An antibody Fv against a Bacillales acyl carrier protein

The surface this antibody fragment covers on acyl carrier protein from Bacillales combines short helical stretches with an acidic loop. It offers exposed hydrophobic side chains, backbone groups available for hydrogen bonding, and several carboxylates. Every structure and binding outcome described here comes from computation, not experiment.

Target sequence: MSTLEAYNMAFRNGLELEDDVVLEEMKLGESTEWDSIGHMTLIAEIEDAFDVYIDSDEMTEFHSYQSGIALLQRLGVDIQS

Starting design: VH: EVKLLESGPGLVQPSQTLSLTCTVSGFSLTDYLVSWVRQPPGKGLEWIAAISSGGLKAYNSALKSRLSINRDTSKSQVFLKMNSLQTEDTAIYFCTRSFGLDPFSYWGPGTMVTVSS VL: DIQMTQSPPSLSASLGDKVTITCQASQDISDFLAWYQQKPGKAPRQLIRYASELALGTPSRFSGSGSGRDFSFSISNVASEDIASYYCLQGFPPFTFGAGTKLEIK

Structure prediction before any mutation:
């Protein structure tokens, strides 16, 4: 499984998304599926999938599909197809 | 116009199960997080459970073993069950709505639950 | 779980005073903190969100500040309608409230 496939799976599992949701357009607090409970679940899925720790400031930094990729790269995880 | 309205049994006996309903209008449950918050007489506020817009559930750590939150999105209802009631569970129970990371911005009027023999 | 330590538990103020209430979080919560007013027999009302942003309809004499672990809430020019209990809430599930501050007018 590629790191991109694992990242997308973490989103779909963490936010309990339907297959037709466009992940790349999702934003924290703007996408209805991505609320505070969904965010904590998504963070846990990401931490488990990539074996990283995401602290409180980093949780707020992770507010979009793109910013999650940028955060993981900064934490040493390169997201590739 | 956004409304939340709690309904419950009023008086229950110890060891019984509490069943509460929050009926909402003016919004879809699939777009907002709904929580239950309680307040014992003369005491502070305590969050007890929530269900997210996507149906994910969260519970107060101290109460989790006795709680179950569910919803029926087609009826605009959120349900709370609490098992093994004790007198310390006597409180006003509120339902409240959050959007995104903005917590508890709309509240129902609350419903009083008294646990007494 | 994140604990919120709110101080003081009660305040007595004269009309026109400025009062300040504090909350301290047991860990960094960024600015995910809200403040609520509750009048006797009523549901709470959100006054402030994101530590410092006034909720819709909140009078400008209410203010909030802070980030991280240390937060303040102030009422300038206290009026008789401000008699209430005030609570902070941290916004990371599981949600936790401060213990509350009862404001009285003397």
């Amino acid at each position: 499984m590629s790191t991109l496939e694992a990242y997308n799976m973490a989103f779909r599992n963490g936010l309990e998304l339907e297959d037709d949701v466009v992940l790349e357009e999702m934003k924290l607090g703007e996408s209805t599926e991505w609320d505070s409970i969904g965010h904590m679940t998504l963070i846990a899925e990401i931490e488990d999938a990539f074996d990283v720790y995401i602290d409180s400031d980093e949780m707020t930094e992770f507010h979009s599909y793109q910013s999650g990729i940028a955060l993981l790269q900064r934490l040493g995880v390169d997201i590739q197809s | 116009e956004v409304k939340l309205l709690e309904s419950g049994p009023g008086l229950v006996q110890p060891s019984q199960t509490l069943s509460l309903t929050c009926t909402v209008s003016g919004f879809s449950l699939t777009d907002y997080l709904v929580s239950w918050v309680r307040q014992p007489p003369g005491k502070g506020l305590e969050w007890i459970a929530a269900i997210s817009s996507g149906g994910l559930k969260a519970y107060n750590s101290a109460l989790k073993s006795r709680l179950s939150i569910n919803r029926d999105t087609s009826k605009s209802q959120v349900f709370l069950k609490m098992n093994s009631l004790q007198t310390e569970d006597t409180a006003i129970y509120f339902c409240t709505r959050s959007f995104g990371l903005d917590p508890f911005s709309y509240w129902g009027p609350g419903t009083m639950v008294t646990v007494s023999s | 779980d994140i604990q919120m330590t709110q101080s003081p538990p009660s305040l007595s103020a004269s009309l026109g005073d400025k009062v300040t209430i504090t909350c301290q979080a047991s860990q960094d919560i960024s600015d995910f903190l809200a403040w609520y007013q509750q009048k006797p027999g009523k549901a709470p009302r959100q006054l402030i969100r994101y530590a410092s942003e006034l909720a819709l309809g909140t009078p400008s004499r209410f203010s909030g500040s802070g980030s991280g672990r240390d937060f303040s809430f102030s009422i300038s020019n206290v009026a008789s309608e401000d008699i209430a209990s005030y609570y902070c809430l941290q916004g990371f599930p599981p949600f936790t409230f401060g213990a509350g501050t009862k404001l009285e007018i003397k």

Binder residues carry H: for the heavy chain or L: for the light chain, and are numbered sequentially along each. Target residues have no prefix. At the outset, the heavy chain surrounds Ile37 and reaches the loop from Leu28 to Asp35, while the light chain meets Ser36, Ile37, Met40, Ser56 and Thr60. Each step is made on, and compared with, the working design, the best found so far.

Step 1. The first entry is the H:Phe99Trp/L:Pro93Leu variant. Predicted verdict: impaired binder. The tryptophan lies against Glu30 and Ser31, where phenylalanine met Gly29, and the leucine keeps proline's partners, Ser36, Ile37 and Met40. The light chain gains contacts, but the heavy chain loses some at Thr32 and Asp35. Added bulk may shift the fit, though neither substitution can be singled out.

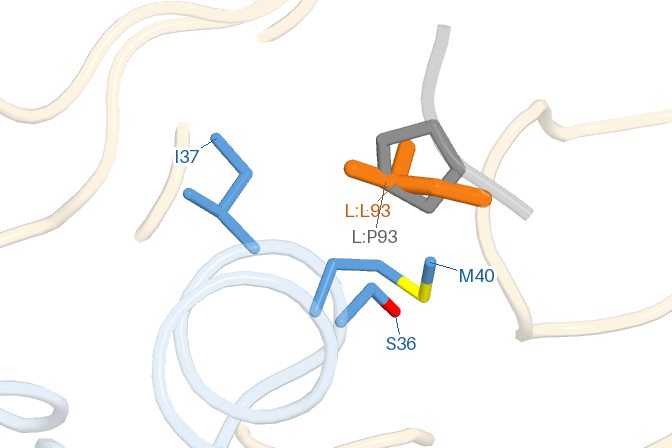
L:Pro93Leu beside Ser36, Ile37 and Met40, with the old side chain gray, the new one orange and target residues blue. The close-ups each come from a single predicted structure, whose polar contacts are dashed; the discussion ignores those that don't recur across predictions.

Step 2. As a result of H:Phe99Tyr, predicted affinity is neither gained nor lost. The ring, formerly against Gly29, now only grazes Gly29 and Glu30, and the contacts of H:Asp31 with Thr32 and H:Leu33 with Asp35 lapse. The added hydroxyl apparently finds nothing useful to do, and phenylalanine stays.

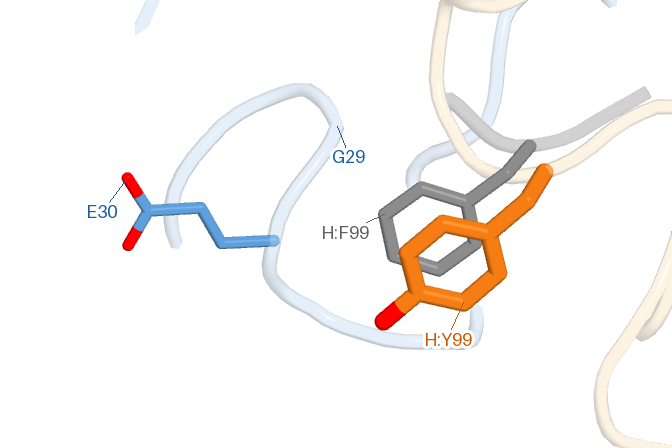
H:Phe99Tyr near Gly29 and Glu30.

Step 3. The H:Ala58Gly/L:Pro93Ala variant is expected to bind better. Glycine gives up most of alanine's contact with Ile37, while L:Ala93 still reaches Ser36, Ile37 and Met40. H:Ala50 now meets Ile37, H:Leu56 reaches Leu15, and H:Gly100 adds a hydrogen bond to Ser36, although H:Ser53 stops bonding to Asp35. Smaller residues may let the hydrophobic Ile37 settle more snugly between the chains. Both substitutions enter the working design, their separate contributions unknown.

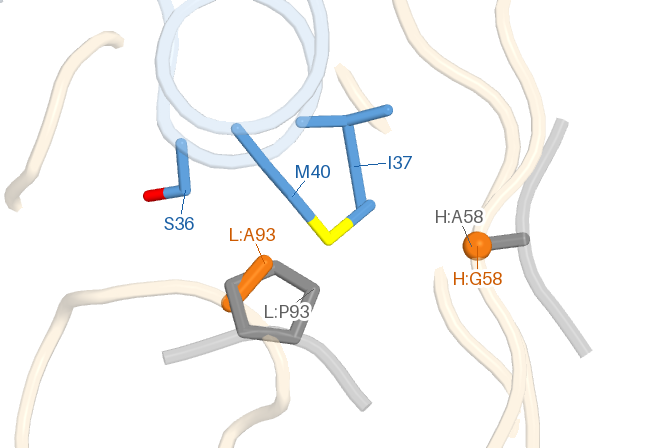
L:Pro93Ala and H:Ala58Gly with Ser36, Ile37 and Met40.

Step 4. The next entry is H:Phe99Tyr on this new background. Predicted verdict: equivalent binder. Where phenylalanine only skims the loop, tyrosine hydrogen-bonds to the Glu30 backbone and rests against Thr32. An exposed hydrogen bond often merely replaces one with water, which may explain why nothing is gained. The working design is unchanged.

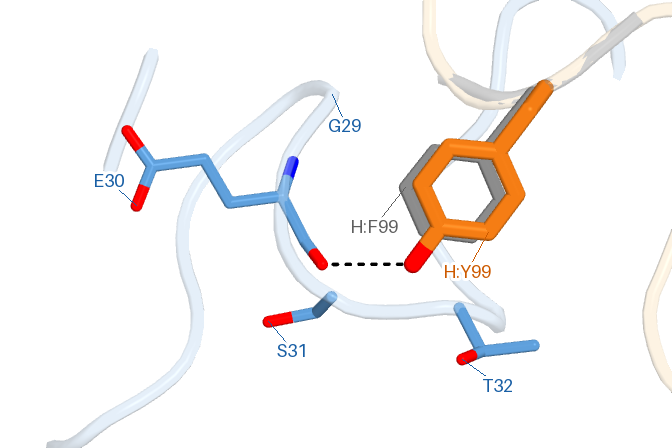
H:Phe99Tyr along the loop from Gly29 to Thr32.

Step 5. With H:Ser52His/H:Gly54Arg/H:Gly100Asp, much of the predicted affinity is lost. Histidine keeps serine's contact with Ile37 and bonds to the Glu33 backbone, and arginine forms a salt bridge with Glu18. Aspartate, however, turns to Gly29 and Thr32, abandoning the hydrogen bonds that glycine's backbone makes with Ser36. That loss, with a new negative charge beside an acidic loop, plausibly outweighs the additions.

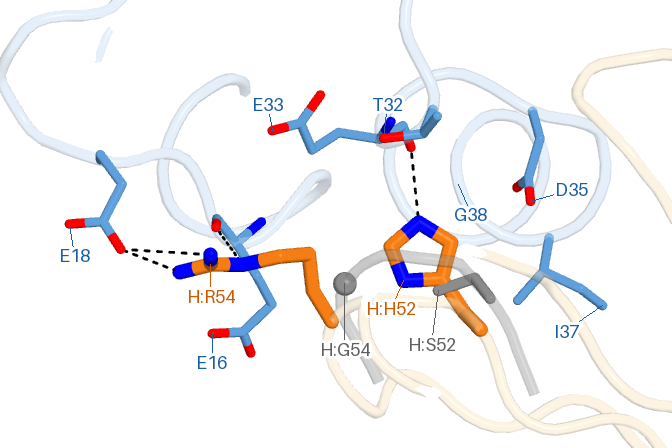
H:Ser52His and H:Gly54Arg among Glu16, Glu18, Glu33 and Ile37.

Step 6. The L:Ile29Val variant is predicted to bind about equally well. Either side chain only brushes Thr60, so removing a methylene group changes little at the interface. Isoleucine is retained.

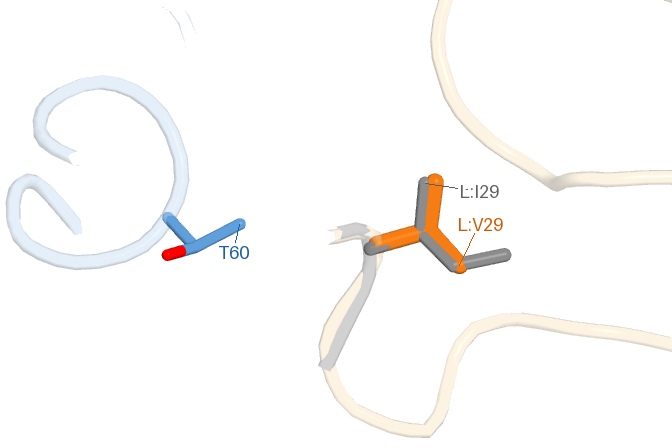
L:Ile29Val near Thr60.

Step 7. For the H:Leu56Tyr/H:Gly100Leu/L:Phe95Tyr variant, the computed verdict is a greatly impaired binder. H:Tyr56 bonds to the Asn13 backbone and trades Leu15 for Gly14, while L:Tyr95 adds a hydrogen bond to its existing contact with Ser36. H:Leu100 lies along Gly29, Glu30 and Thr32, without glycine's bonds to Ser36. As in step 5, a side chain here may prevent the backbone's close approach, although the other substitutions could share the blame.

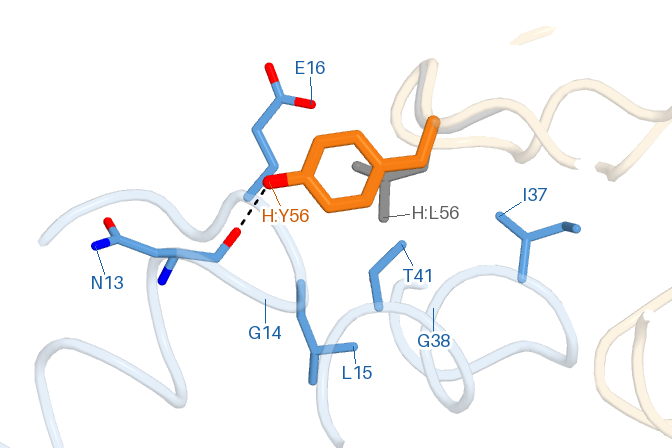
H:Leu56Tyr with Asn13, Gly14, Leu15, Glu16 and Thr41.

Step 8. As a result of H:Leu33Phe/L:Gly91Arg/L:Pro94Thr, predicted affinity falls sharply. No reliable bound arrangement emerges, so the new contacts cannot be read. In the working design, H:Leu33 lies against Asp35 and Ile37, the L:Gly91 backbone bonds to Ser36, and L:Pro94 skims Met40. Larger residues at the first two sites could crowd the center of the interface.

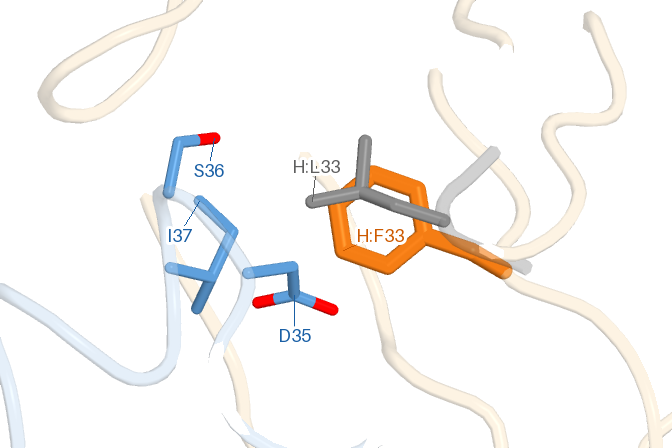
H:Leu33Phe beside Asp35, Ser36 and Ile37.

Step 9. The H:Ser52Ile variant probably binds far worse, by prediction. Serine sits directly against Ile37, and with isoleucine the complex can no longer be modelled with confidence. Although a hydrophobic partner might seem to suit Ile37, this lone substitution suggests there is too little room for a larger, branched side chain.

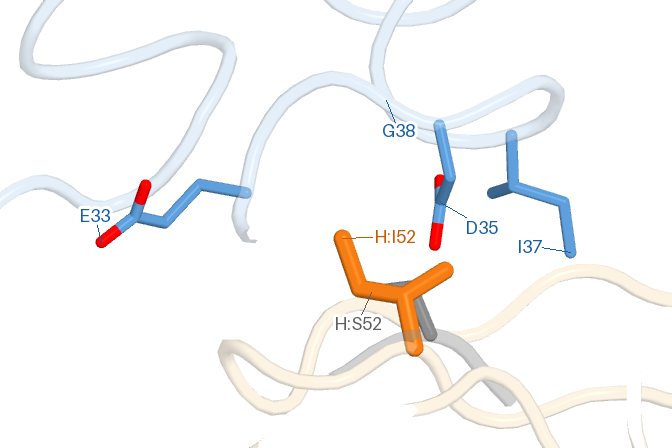
H:Ser52Ile near Glu33, Asp35, Ile37 and Gly38.

Step 10. The entry here is L:Gln27Ser. Predicted verdict: improved binder. Serine preserves glutamine's contact with Ser56, and the notable change is next door. L:Asp28, previously in a like-charge encounter with Asp57, now hydrogen-bonds to it through the backbone. The shorter side chain may let this loop settle better, since removing the charge encounter in step 4 brought no net benefit. Serine joins the working design.

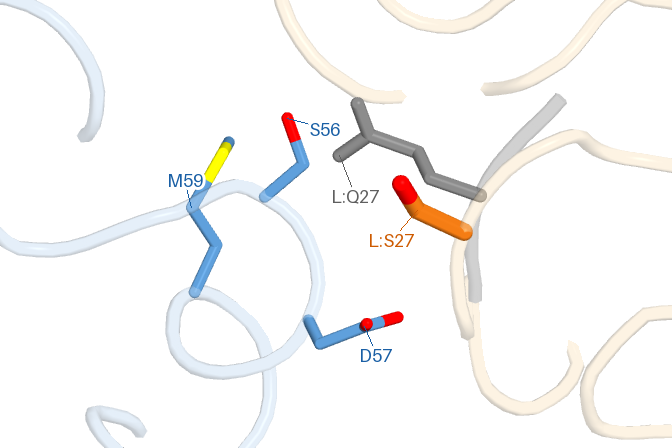
L:Gln27Ser with Ser56, Asp57 and Met59.

Step 11. Through H:Gly54Ala/L:Asp31Asn/L:Phe32Tyr, predicted affinity is gained. Alanine lightly touches Leu15 as well as Glu16, and neither light-chain position has a persistent target contact before or after. The backbone-to-backbone bond between H:Gly100 and Ser36, absent from the preceding model, returns. Removing a negative charge may help against an acidic target, but the direct contacts explain little. All three substitutions are carried forward.

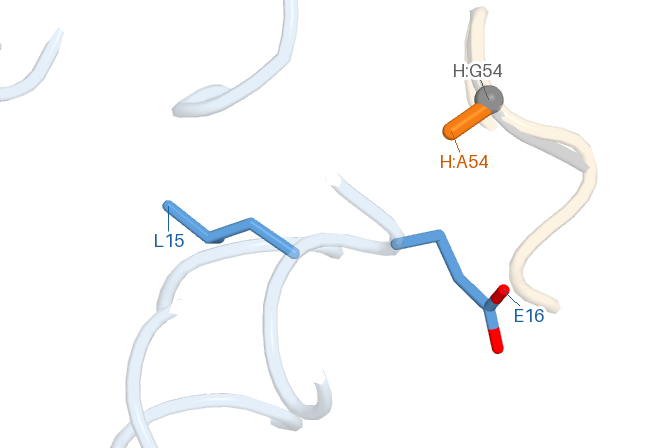
H:Gly54Ala near Leu15 and Glu16.

Step 12. The H:Leu56Ile/H:Phe99Trp/L:Ser27Glu variant is expected to bind worse. Isoleucine adds Ile37 to leucine's partners, tryptophan leaves Thr32 for Gly29 and Glu30, and glutamate keeps the Ser56 contact. H:Gly100 loses its bond to the Ser36 backbone, and L:Ser30 parts from Thr60. These losses, or extra negative charge near Asp57, could be responsible.

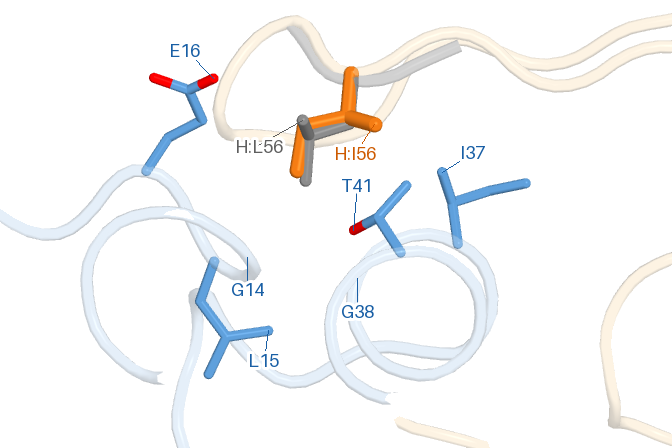
H:Leu56Ile with Leu15, Glu16, Ile37 and Thr41.

Step 13. For the H:Leu101Ala/L:Ser27Gln/L:Phe95Tyr variant, the predicted verdict is a severely impaired binder. Leucine covers Leu28 and Ser36, whereas alanine hardly reaches Gly29 and Ser36, and neighboring H:Gly100 loses its bonds to Ser36. L:Tyr95 stays against Ser36, and L:Gln27 hydrogen-bonds to Ser56 but reverses step 10. The leucine may brace its loop through hydrophobic contact, although its role is not tested alone.

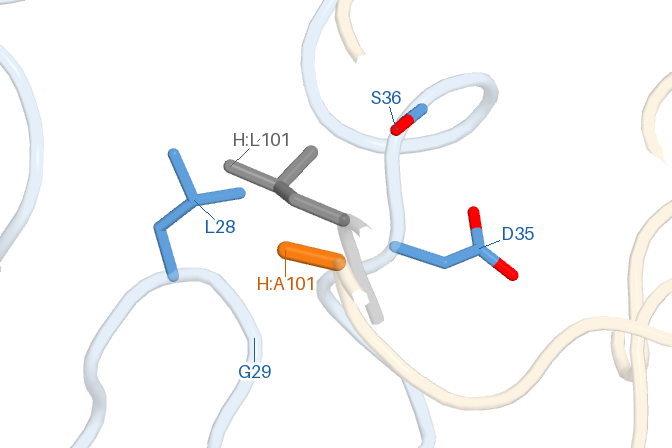
H:Leu101Ala with Leu28, Gly29, Asp35 and Ser36.

Step 14. As a result of H:Leu56Phe/L:Ser27Asn/L:Ala93Ile, a large share of predicted affinity is lost. Phenylalanine exchanges Leu15 for Ile37, asparagine adds a hydrogen bond to Asp57, and isoleucine keeps alanine's partners. Meanwhile H:Ala50 leaves Ile37, H:Leu33 leaves Asp35, and H:Gly100 loses its bond to the Ser36 backbone. Extra bulk around Ile37 may push the core contacts apart.

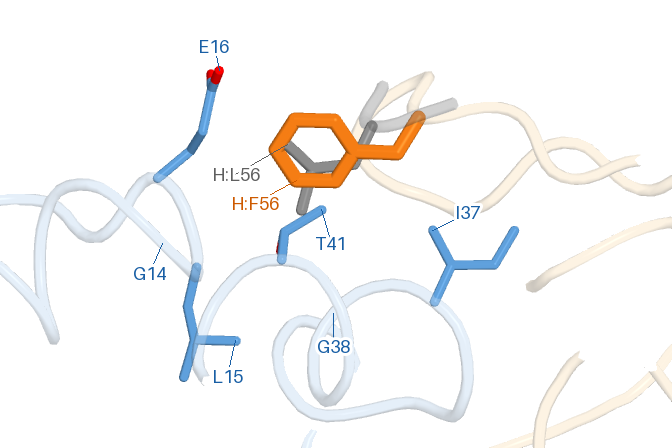
H:Leu56Phe among Leu15, Glu16, Ile37 and Thr41.

Step 15. The H:Ser52Arg variant probably binds worse, according to the model. Arginine keeps the Ile37 contact, forms salt bridges with Glu16 and Asp35, and bonds to the backbones of Leu15 and Glu33. In exchange, H:Leu33 loses Asp35, H:Ser53 loses Thr32, and H:Leu56 loses Leu15. Complementary charge seems to make up only partly for disturbing a tight site, and serine stays.

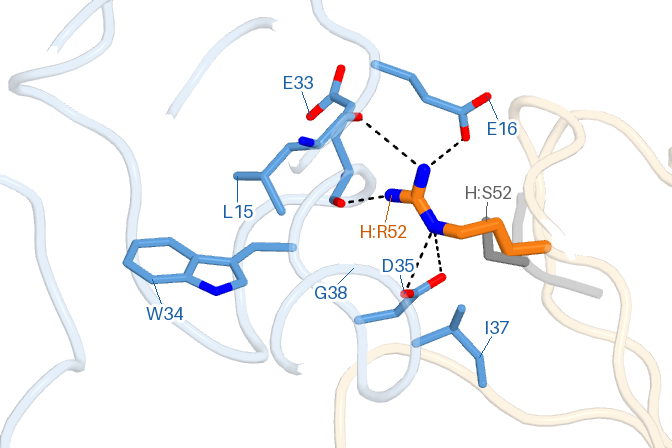
H:Ser52Arg with Leu15, Glu16, Glu33, Asp35 and Ile37.

The best design overall is that of step 11, which is predicted to bind far better than the start and has a confidently modelled interface. It carries H:Gly54Ala/H:Ala58Gly/L:Gln27Ser/L:Asp31Asn/L:Phe32Tyr/L:Pro93Ala.

Final design: VH: EVKLLESGPGLVQPSQTLSLTCTVSGFSLTDYLVSWVRQPPGKGLEWIAAISSAGLKGYNSALKSRLSINRDTSKSQVFLKMNSLQTEDTAIYFCTRSFGLDPFSYWGPGTMVTVSS VL: DIQMTQSPPSLSASLGDKVTITCQASSDISNYLAWYQQKPGKAPRQLIRYASELALGTPSRFSGSGSGRDFSFSISNVASEDIASYYCLQGFAPFTFGAGTKLEIK

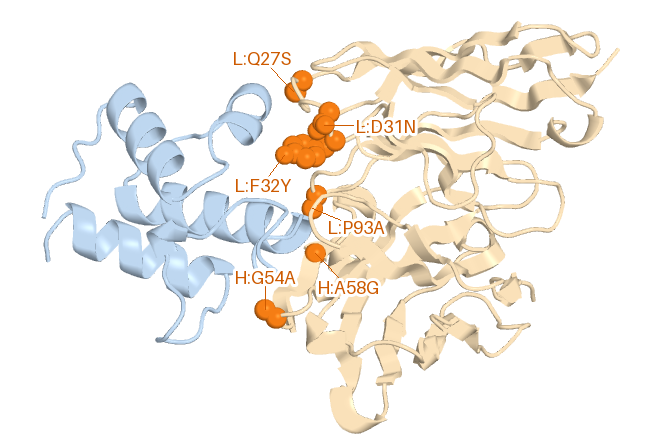
The final complex, with the target pale blue, the binder pale orange and side chains that differ from the start as orange spheres.

The predictions favor a close fit around Ser36 and Ile37. Ser36 takes hydrogen bonds from the backbones of H:Gly100 and L:Gly91, with H:Leu101 and L:Phe95 alongside. Ile37 is enclosed by H:Leu33 and the small H:Ala50, H:Ser52 and L:Ala93. On the flanks, medium-sized aliphatic side chains appear to suit, with H:Leu56 against Leu15, Glu16 and Thr41 and H:Leu101 against Leu28. The aromatic L:Phe92 covers His39, Met59 and Thr60, and either phenylalanine or tyrosine serves at H:99. Near Ser56 and Asp57, the models prefer serine at L:27, accompanied by a backbone bond from L:Asp28 and a salt bridge from framework residue L:Arg69.

The clearest thing to avoid is enlarging H:Ser52. Side chains at H:100, bulk at L:93, aromatics at H:56, tryptophan at H:99 and shortening of H:Leu101 are also suspect, though each is seen only in combination. On this target, added hydrogen bonds and salt bridges are not predicted to pay when they come at the expense of the fit around Ser36 and Ile37.